# A Two-Helix Minibinder Against the Cyanovirin-N Domain-Containing Protein of *Apiospora*

The target is a cyanovirin-N domain-containing protein from *Apiospora*.

Target sequence: MMMFTYILALLVGFTFADGSLMDTCSGWSLWHPQDQVWYLQGHCKDNGGNSICSRASLDACFAVDDNGALQPQQWGQGLVKCKDCSVDLFELTCDCKDKNGNYVTTSRGLDDAITNHNGYLSCYGLDGVNCPE

Starting binder, the first reference: MSEELSLEEYFQMADELQQQVYFEIFQAIQGDDGDEELIAELTSKMAQLQEAKRKYRQVKEEGLDDEEEEEVLEEFEEVLQ

Backbone model:
């Protein structure tokens, strides 16, 4: 009992590094400058409270499993199997191919893989790029 | 000409290179045999880009001295070669 309390208290100090996606980010849009590369654009607050526009690669953050479901996975390349993607609030929805080639509608919370890293959308340590001018 | 690029210009070039390296990682993973040596090389380059970009953001936010700025410039020059 006491040992778990001490361990939890020591780990709590880490929570300041990343902000909650839902509390610190807004303005979602999807961008695909090349047909097979999907970026999520959003505006997130950095540690100083400034809003930063960034783009994270969704194919670095999610895979599509054999059932056509989006899954968090580093370098998952999931969205290459998908079409008609959209973001509403904090949820990514796409029509993705299962192992038989059939499209299945699948949804995933963005925060299952994506965080706000000091103003930049990030997954698995890969920070996004700044939005183009 | 490019020898006198500003730190901000280097950062913009790093963002462009990151998108290119990301695409190359994609192609390498999808290729036959999943070229493990190339993938490791590209992901190491991506990690170097992320480190350089993180240091640039620190310098910009904190206003670090000339020596710290020079270190960031050197890291950008190395990764962008």
């Amino acid at each position: 009992m006491m040992m778990f309390t001490y361990i939890l208290a020591l780990l709590v100090g880490f929570t300041f590094a990343d902000g909650s996606l839902m509390d610190t980010c807004s303005g979602w849009s999807l961008w695909h400058p090349q047909d097979q590369v999907w970026y999520l654009q959003g505006h997130c607050k950095d540690n100083g409270g400034n809003s930063i526009c960034s783009r994270a690669s969704l194919d670095a953050c999610f895979a599509v499993d054999d059932n056509g479901a989006l899954q968090p996975q580093q370098w998952g390349q999931g969205l290459v199997k998908c079409k008609d993607c959209s973001v509403d609030l904090f949820e990514l929805t796409c029509d993705c191919k299962d192992k038989n080639g059939n499209y299945v509608t699948t949804s995933r919370g963005l925060d299952d893989a994506i965080t706000n890293h000091n103003g930049y959308l990030s997954c698995y340590g890969l920070d996004g790029v700044n939005c183009p001018e | 000409m490019s020898e006198e690029l500003s730190l901000e210009e280097y950062f913009q070039m790093a963002d462009e290179l990151q998108q290119q390296v990301y695409f190359e990682i994609f192609q390498a993973i999808q290729g036959d045999d999943g070229d493990e040596e190339l993938i490791a090389e590209l992901t190491s380059k991506m990690a170097q880009l992320q480190e350089a970009k993180r240091k640039y953001r620190q310098v910009k936010e904190e206003g670090l001295d000339d020596e710290e700025e020079e270190e960031v410039l050197e890291e950008f020059e190395e990764v962008l070669q």

Every structure and binding outcome below is computed, not measured, and none should be taken as an experimental result.

## I25Y and M46W

Two binder residues change together. Ile25, on helix 1, rests against the target's Trp75; Met46, on helix 2, touches the target's Leu126. Both become large aromatics.

The design is predicted to bind far more weakly, and the starting binder remains the reference. The model settles on no reliable pose, so there are no new contacts to read. Added bulk at two buried points may be hard to accommodate, but the pair cannot be separated.

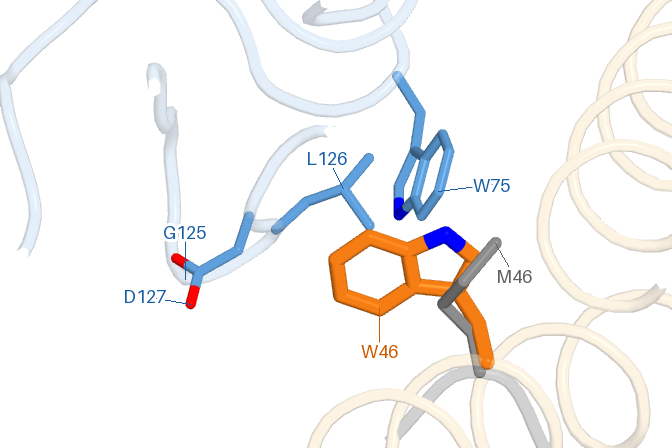
Close-up of M46W laid onto the earlier design's pose, with the old side chain gray, the new one orange and the target's Trp75, Gly125, Leu126 and Asp127 blue. Only one of the repeated predictions is pictured each time, with dashes for its possible hydrogen bonds; some don't hold up in repeat predictions, and the text doesn't count them.

## Q19G and K53E

Gln19, on helix 1, lies against the target's Val129. Lys53, on helix 2, hydrogen-bonds to the backbone of the target's Gly128. The first change removes a side chain; the second swaps a positive charge for a negative one.

By the model, this design is far less likely to bind, and the reference stands. No dependable pose emerges. A likely factor is the reversed charge, which would sit near the target's Asp127, though the loss of Gln19 may also contribute.

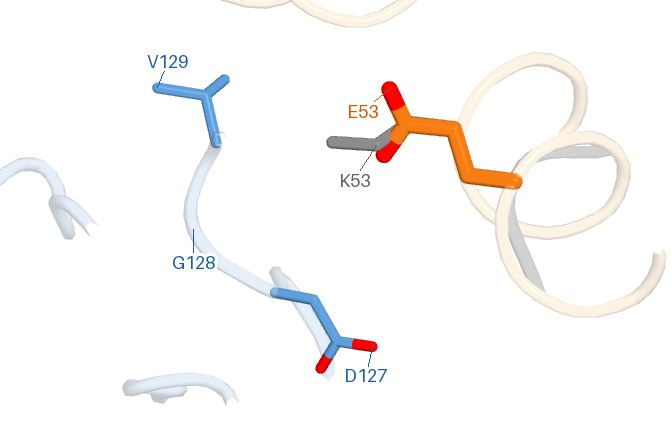
Close-up of K53E laid onto the earlier design's pose, with the target's Asp127, Gly128 and Val129.

## I25R and Q30N

Ile25 changes again, this time to a charged residue. Its partner in the change, Gln30, sits further along helix 1 and makes only slight contact with the target's Gln77 and Val80.

Binding is predicted to be far weaker, so the reference is unchanged. Again the predicted complex is too uncertain to yield contacts. Arginine probably replaces a good apolar match to Trp75 with a charge that has no evident partner there, but Q30N is not tested separately.

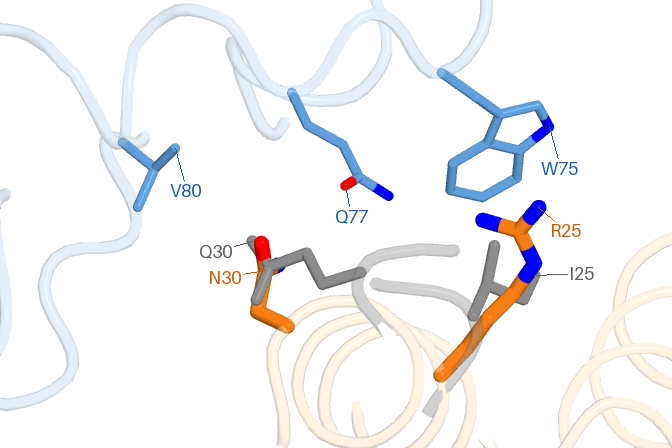
Close-up of I25R and Q30N, with the target's Trp75, Gln77 and Val80.

## Q18M

Gln18, on helix 1, hydrogen-bonds to the backbone of the target's Asp127 and also touches the target's Val129. Methionine is similar in length but cannot make that hydrogen bond.

The design is predicted to bind about as tightly as the reference, which is kept. Met18 still lies against Val129. Elsewhere, binder Phe26 gains Val37 and Trp75 but loses Val80, while binder Met46 loses Leu126. The retained apolar contact may offset the missing hydrogen bond.

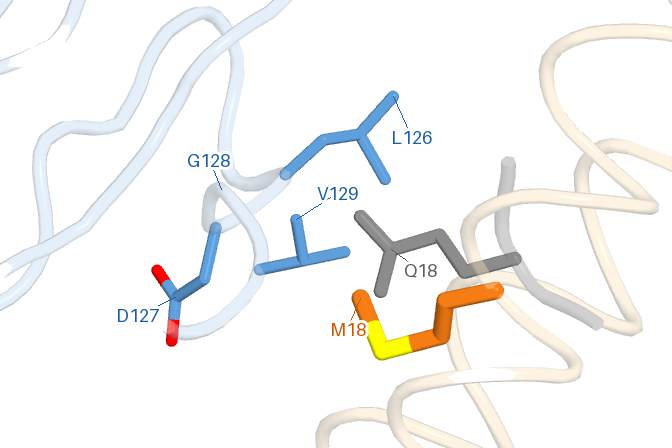
Close-up of Q18M, with the target's Leu126, Asp127, Gly128 and Val129.

## T43Y and K53Q

Thr43, on helix 2, is a small residue beside the target's Trp75. It becomes a large aromatic, while Lys53, bonded to the Gly128 backbone, becomes neutral glutamine.

This combination is predicted to weaken binding, and the reference does not change. The interface cannot be modelled with confidence. Glutamine is polar but lacks lysine's charge and reach, which may matter; the bulk of Tyr43 is an equally open explanation.

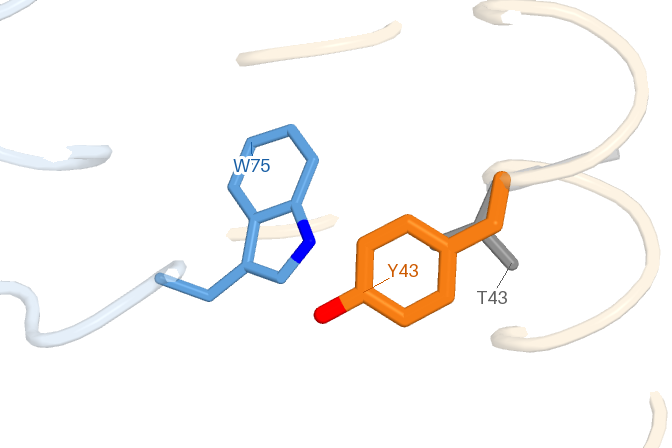
Close-up of T43Y laid onto the earlier design's pose, with the target's Trp75.

## F11I

Phe11, on helix 1, sits at the margin of the interface, grazing the target's Tyr120 and Asn130. Isoleucine keeps the apolar character but is smaller and not aromatic.

The model sees no real difference in binding, and the reference is retained. Ile11 keeps only a light touch on Asn130, while binder Arg54 gains a salt bridge with the target's Asp127. The original contact was slight, so little was probably at stake.

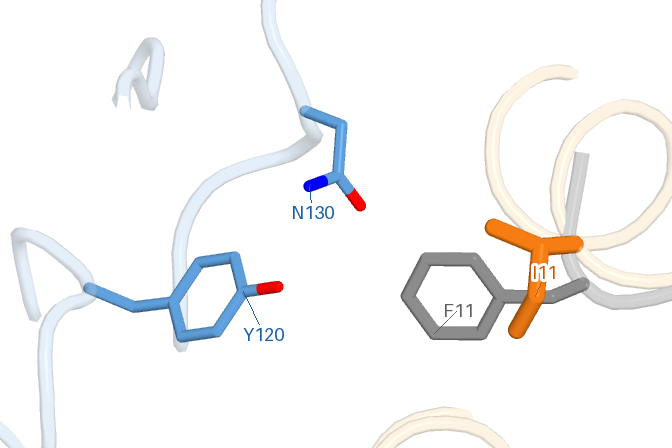
Close-up of F11I, with the target's Tyr120 and Asn130.

## F23Y

Phe23, on helix 1, rests against the target's Val37. Tyrosine preserves the aromatic ring and adds a hydroxyl group.

Predicted binding is essentially level with the reference, which stays in place. Tyr23 makes the same contact with Val37. The ring probably supplies most of what this position offers, and the hydroxyl finds no new partner.

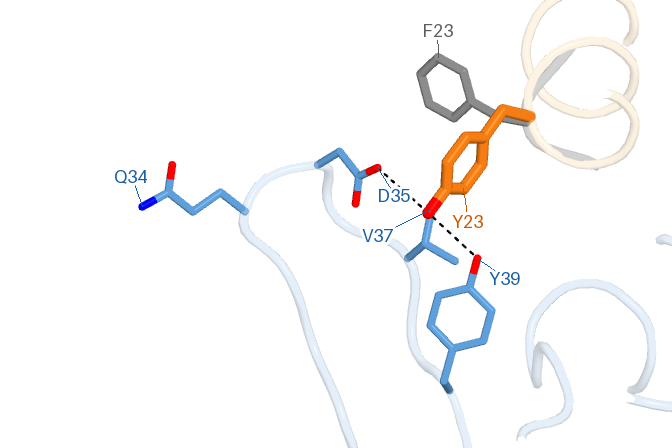
Close-up of F23Y, with the target's Gln34, Asp35, Val37 and Tyr39.

## K53A

Here Lys53 changes alone. Alanine removes the long, charged side chain that hydrogen-bonds to the backbone of the target's Gly128.

The design is predicted to bind far more weakly, leaving the reference as it was. The model no longer finds a trustworthy pose. Because nothing else changes, the loss can be assigned to this position: alanine can neither make the side-chain hydrogen bond nor supply a positive charge near Asp127.

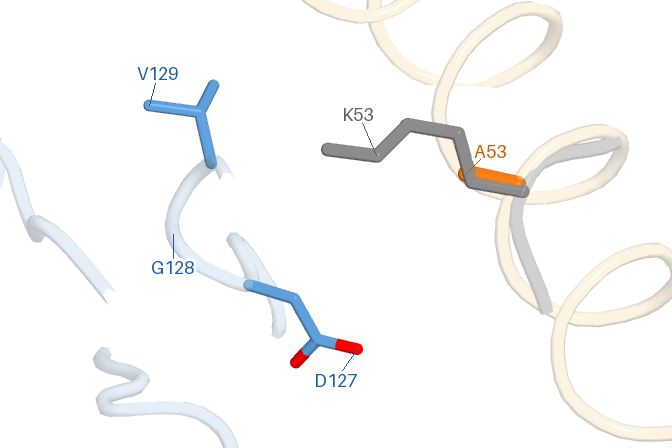
Close-up of K53A laid onto the earlier design's pose, with the target's Asp127, Gly128 and Val129.

## Q19V

Gln19 touches the target's Val129 through a polar side chain. Valine is shorter, branched and apolar.

This design is predicted to bind more tightly and becomes the new reference, carrying Val19 forward. Val19 still meets Val129, and binder Phe26 now also touches the target's Val37. An apolar side chain is likely a better match for Val129 than glutamine's amide.

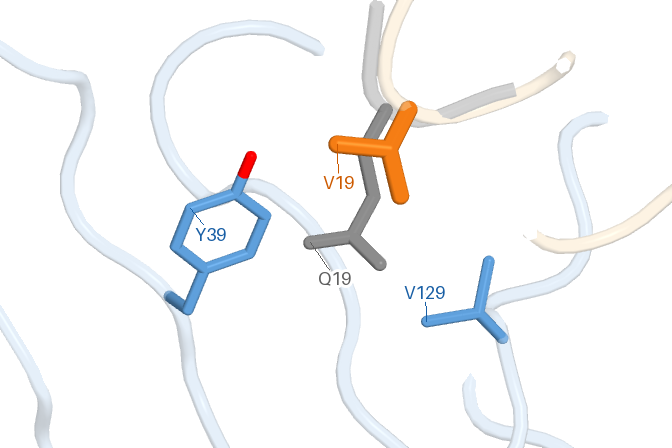
Close-up of Q19V, with the target's Tyr39 and Val129.

## E61S

Glu61, towards the far end of helix 2, only brushes the target's Asn47 and Asn118 in the current reference. Serine is smaller and uncharged.

Binding is predicted to stay about the same, so the reference keeps Glu61. Ser61 has no steady contact with the target. With so light a contact to begin with, its loss would be expected to cost little.

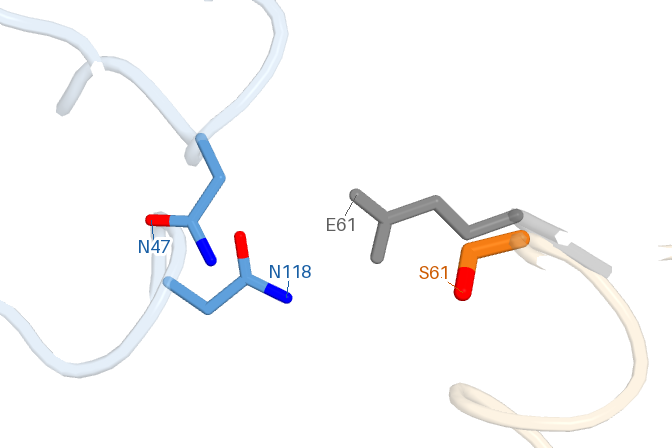
Close-up of E61S, with the target's Asn47 and Asn118.

## M46F and Q50K

Both residues are on helix 2. In the current reference Met46 lies against the target's Trp75, while Gln50 touches Leu126 and Asp127 and hydrogen-bonds to the backbone of Asp127. The changes bring in an aromatic ring and a positive charge.

By the model, the pair is far less likely to bind, and the reference holds. No pose is reliable enough to interpret. Charge alone does not explain the result, since lysine should be attracted to Asp127, and the two effects cannot be told apart.

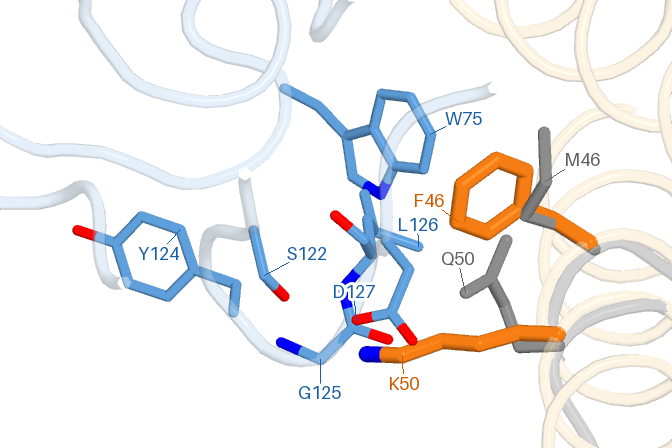
Close-up of M46F and Q50K laid onto the earlier design's pose, with the target's Trp75, Ser122, Tyr124, Gly125, Leu126 and Asp127.

## T43L

Thr43 still sits beside the target's Trp75. Leucine is larger and fully apolar, but not aromatic.

Predicted affinity is about equal to the reference's, and Thr43 is kept. Leu43 maintains the Trp75 contact. Binder Phe26 gains Asp59, Ala60 and Trp75 but gives up Val80, and binder Tyr22 loses Ala60. Both side chains can evidently rest on Trp75 in the model, which may be why the swap is neutral.

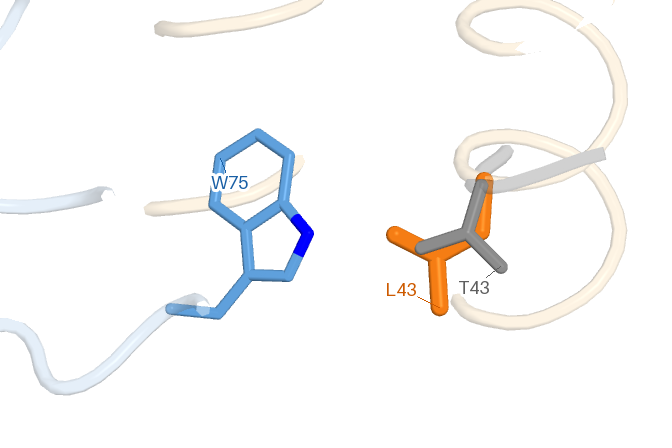
Close-up of T43L, with the target's Trp75.

## D15Q and I29L

Both changes are on helix 1. Asp15 touches the target's Val129 and hydrogen-bonds to the backbone of Asn130; Ile29 lies against the target's Gln77. Glutamine removes a negative charge, while leucine is the same size as isoleucine but branches differently.

The pair is predicted to strengthen binding, and both changes pass into the new reference. Gln15 keeps the earlier contacts and adds a hydrogen bond to Asn130 itself. Leu29 reaches Trp75 as well as Gln77, and Phe26 gains Asp59. The longer, neutral amide plausibly suits Asn130, but the gain belongs to the pair.

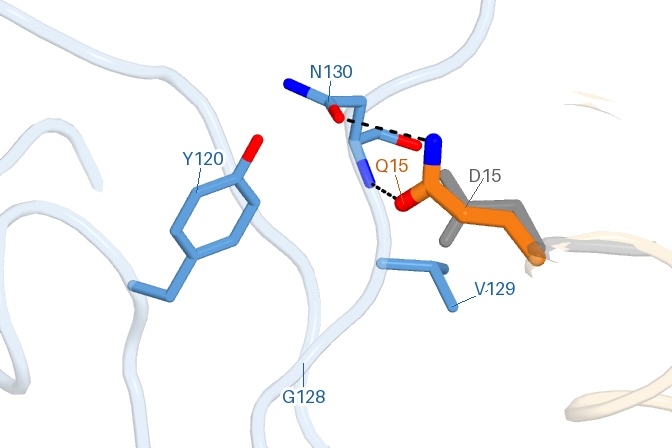
Close-up of D15Q, with the target's Tyr120, Gly128, Val129 and Asn130.

## Y22A and I25S

Tyr22, on helix 1, touches the target's Val37, Ser57 and Trp75, and Ile25 rests on Trp75. Both are cut down to small residues.

The design is predicted to bind more weakly, and the reference remains. Ala22 barely reaches Tyr39, and Ser25 hardly meets Trp75. Binder Leu29 also loses Trp75, although Phe26 gains Gln36. Less apolar surface against Trp75 is a likely cause, with the share of each change unresolved.

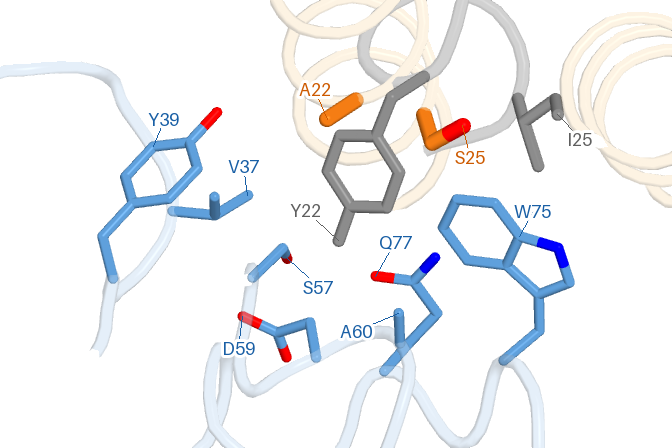
Close-up of Y22A and I25S, with the target's Val37, Tyr39, Ser57, Asp59, Ala60, Trp75 and Gln77.

## Y22Q

Tyr22 changes alone, with Ile25 intact. Glutamine replaces the aromatic ring that touches Val37, Ser57 and Trp75 with a smaller, polar side chain.

Binding is predicted to be tighter, and Gln22 joins the reference. It hydrogen-bonds to the target's Tyr39 and still touches Trp75. Nearby, Phe26 gains Ala60 and Trp75 but loses Val80 and its backbone hydrogen bond to Gln77, while binder Gln30 now hydrogen-bonds to Gln77. The smaller side chain may leave Phe26 more room.

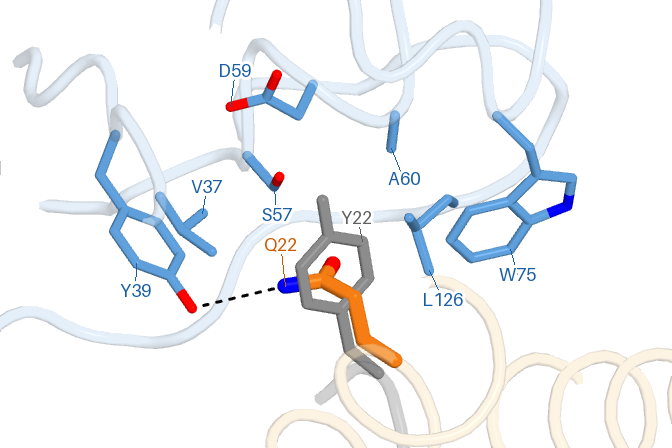
Close-up of Y22Q, with the target's Val37, Tyr39, Ser57, Asp59, Ala60, Trp75 and Leu126.

## Q22A and F26L

Gln22 hydrogen-bonds to the target's Tyr39 and touches Trp75. Phe26, one helical turn on, touches Val37, Asp59, Ala60, Trp75 and Gln77. Alanine and leucine trim both.

The model puts this design roughly level with the reference, which is unchanged. Ala22 keeps Trp75 but not the Tyr39 bond; Leu26 keeps all its contacts except Ala60; binder Gln30 loses its bond to Gln77. Most of the apolar contact survives, which may explain the small net effect.

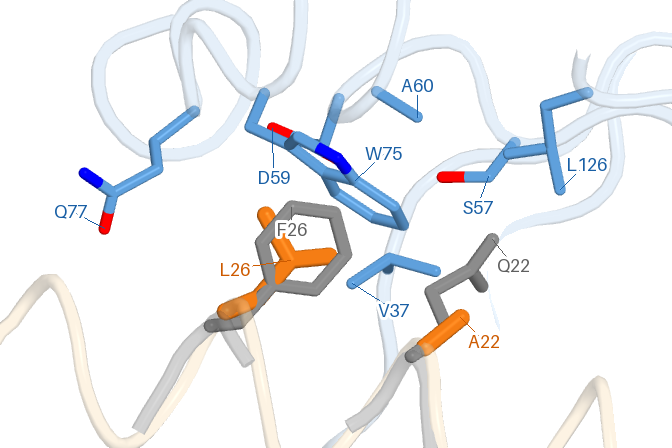
Close-up of Q22A and F26L, with the target's Val37, Ser57, Asp59, Ala60, Trp75, Gln77 and Leu126.

## Q30S and Q50N

Gln30, on helix 1, hydrogen-bonds to the target's Gln77. Gln50, on helix 2, touches Leu126 and hydrogen-bonds to the backbone of Asp127. Both become shorter polar residues.

This design is predicted to bind more tightly and takes over as the reference. Ser30 only grazes Gln77, but Asn50 hydrogen-bonds to the backbone of both Gly125 and Asp127 and keeps Leu126. Binder Arg54 gains His117 and a salt bridge with Asp127, and Phe26 regains its backbone bond to Gln77; Met46 loses Leu126. The shorter amide may suit this loop, though Q30S could also contribute.

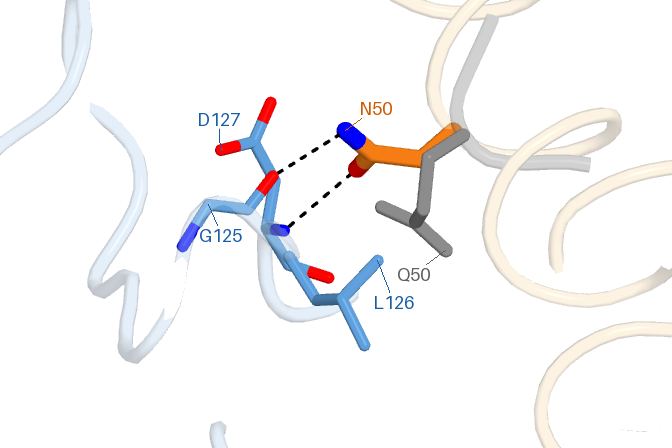
Close-up of Q50N, with the target's Gly125, Leu126 and Asp127.

## The best design

The last reference is the best design overall, combining D15Q, Q19V, Y22Q, I29L, Q30S and Q50N. It is predicted to bind far more tightly than the starting binder.

Final binder sequence: MSEELSLEEYFQMAQELQVQVQFEIFQALSGDDGDEELIAELTSKMAQLNEAKRKYRQVKEEGLDDEEEEEVLEEFEEVLQ

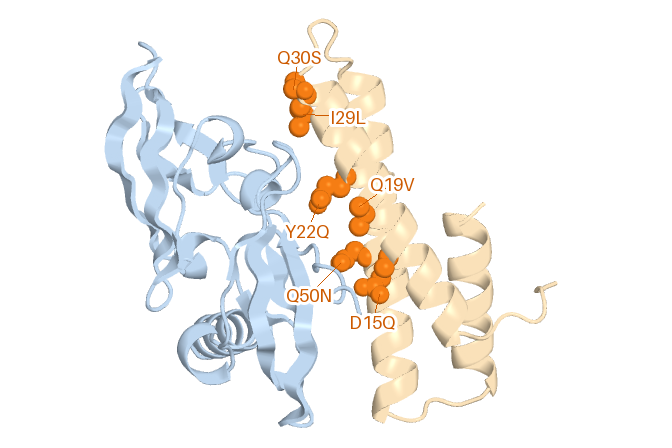
The whole final complex, with the target pale blue, the binder pale orange and the side chains that differ from the start shown as orange spheres.

## What this target wants from a binder

The predictions favor a helix 1 with an apolar face towards the target's Trp75 and Val129. Valine suits position 19, and leucine at 29 does well alongside Gln15. Ile25 is best left apolar: tyrosine, arginine and serine all accompany losses, though never as lone changes. Position 26 accepts phenylalanine or, with Ala22, leucine. At 22, glutamine improves on tyrosine, yet its bond to Tyr39 does not look essential. Gln15 is a promising neutral partner for Asn130.

On helix 2, Lys53 is the clearest requirement. Its loss to alanine alone is severe, and glutamate or glutamine there also appear in weaker designs. Asn50 looks well matched to the backbone of the 125–127 loop, while Arg54 and Arg57, never varied, offer positive charge to the target's Asp127 and Asp46. Met46 is worth keeping, since both aromatic replacements occur in failed pairs.

Positions 11, 18, 23, 43 and 61 tolerate the single changes tried, leaving room for other design needs. The predictions advise against removing the positive charge at 53, placing charge against Trp75, or adding bulky aromatics at 25, 43 or 46, with the caution that those aromatics were only tested in combination.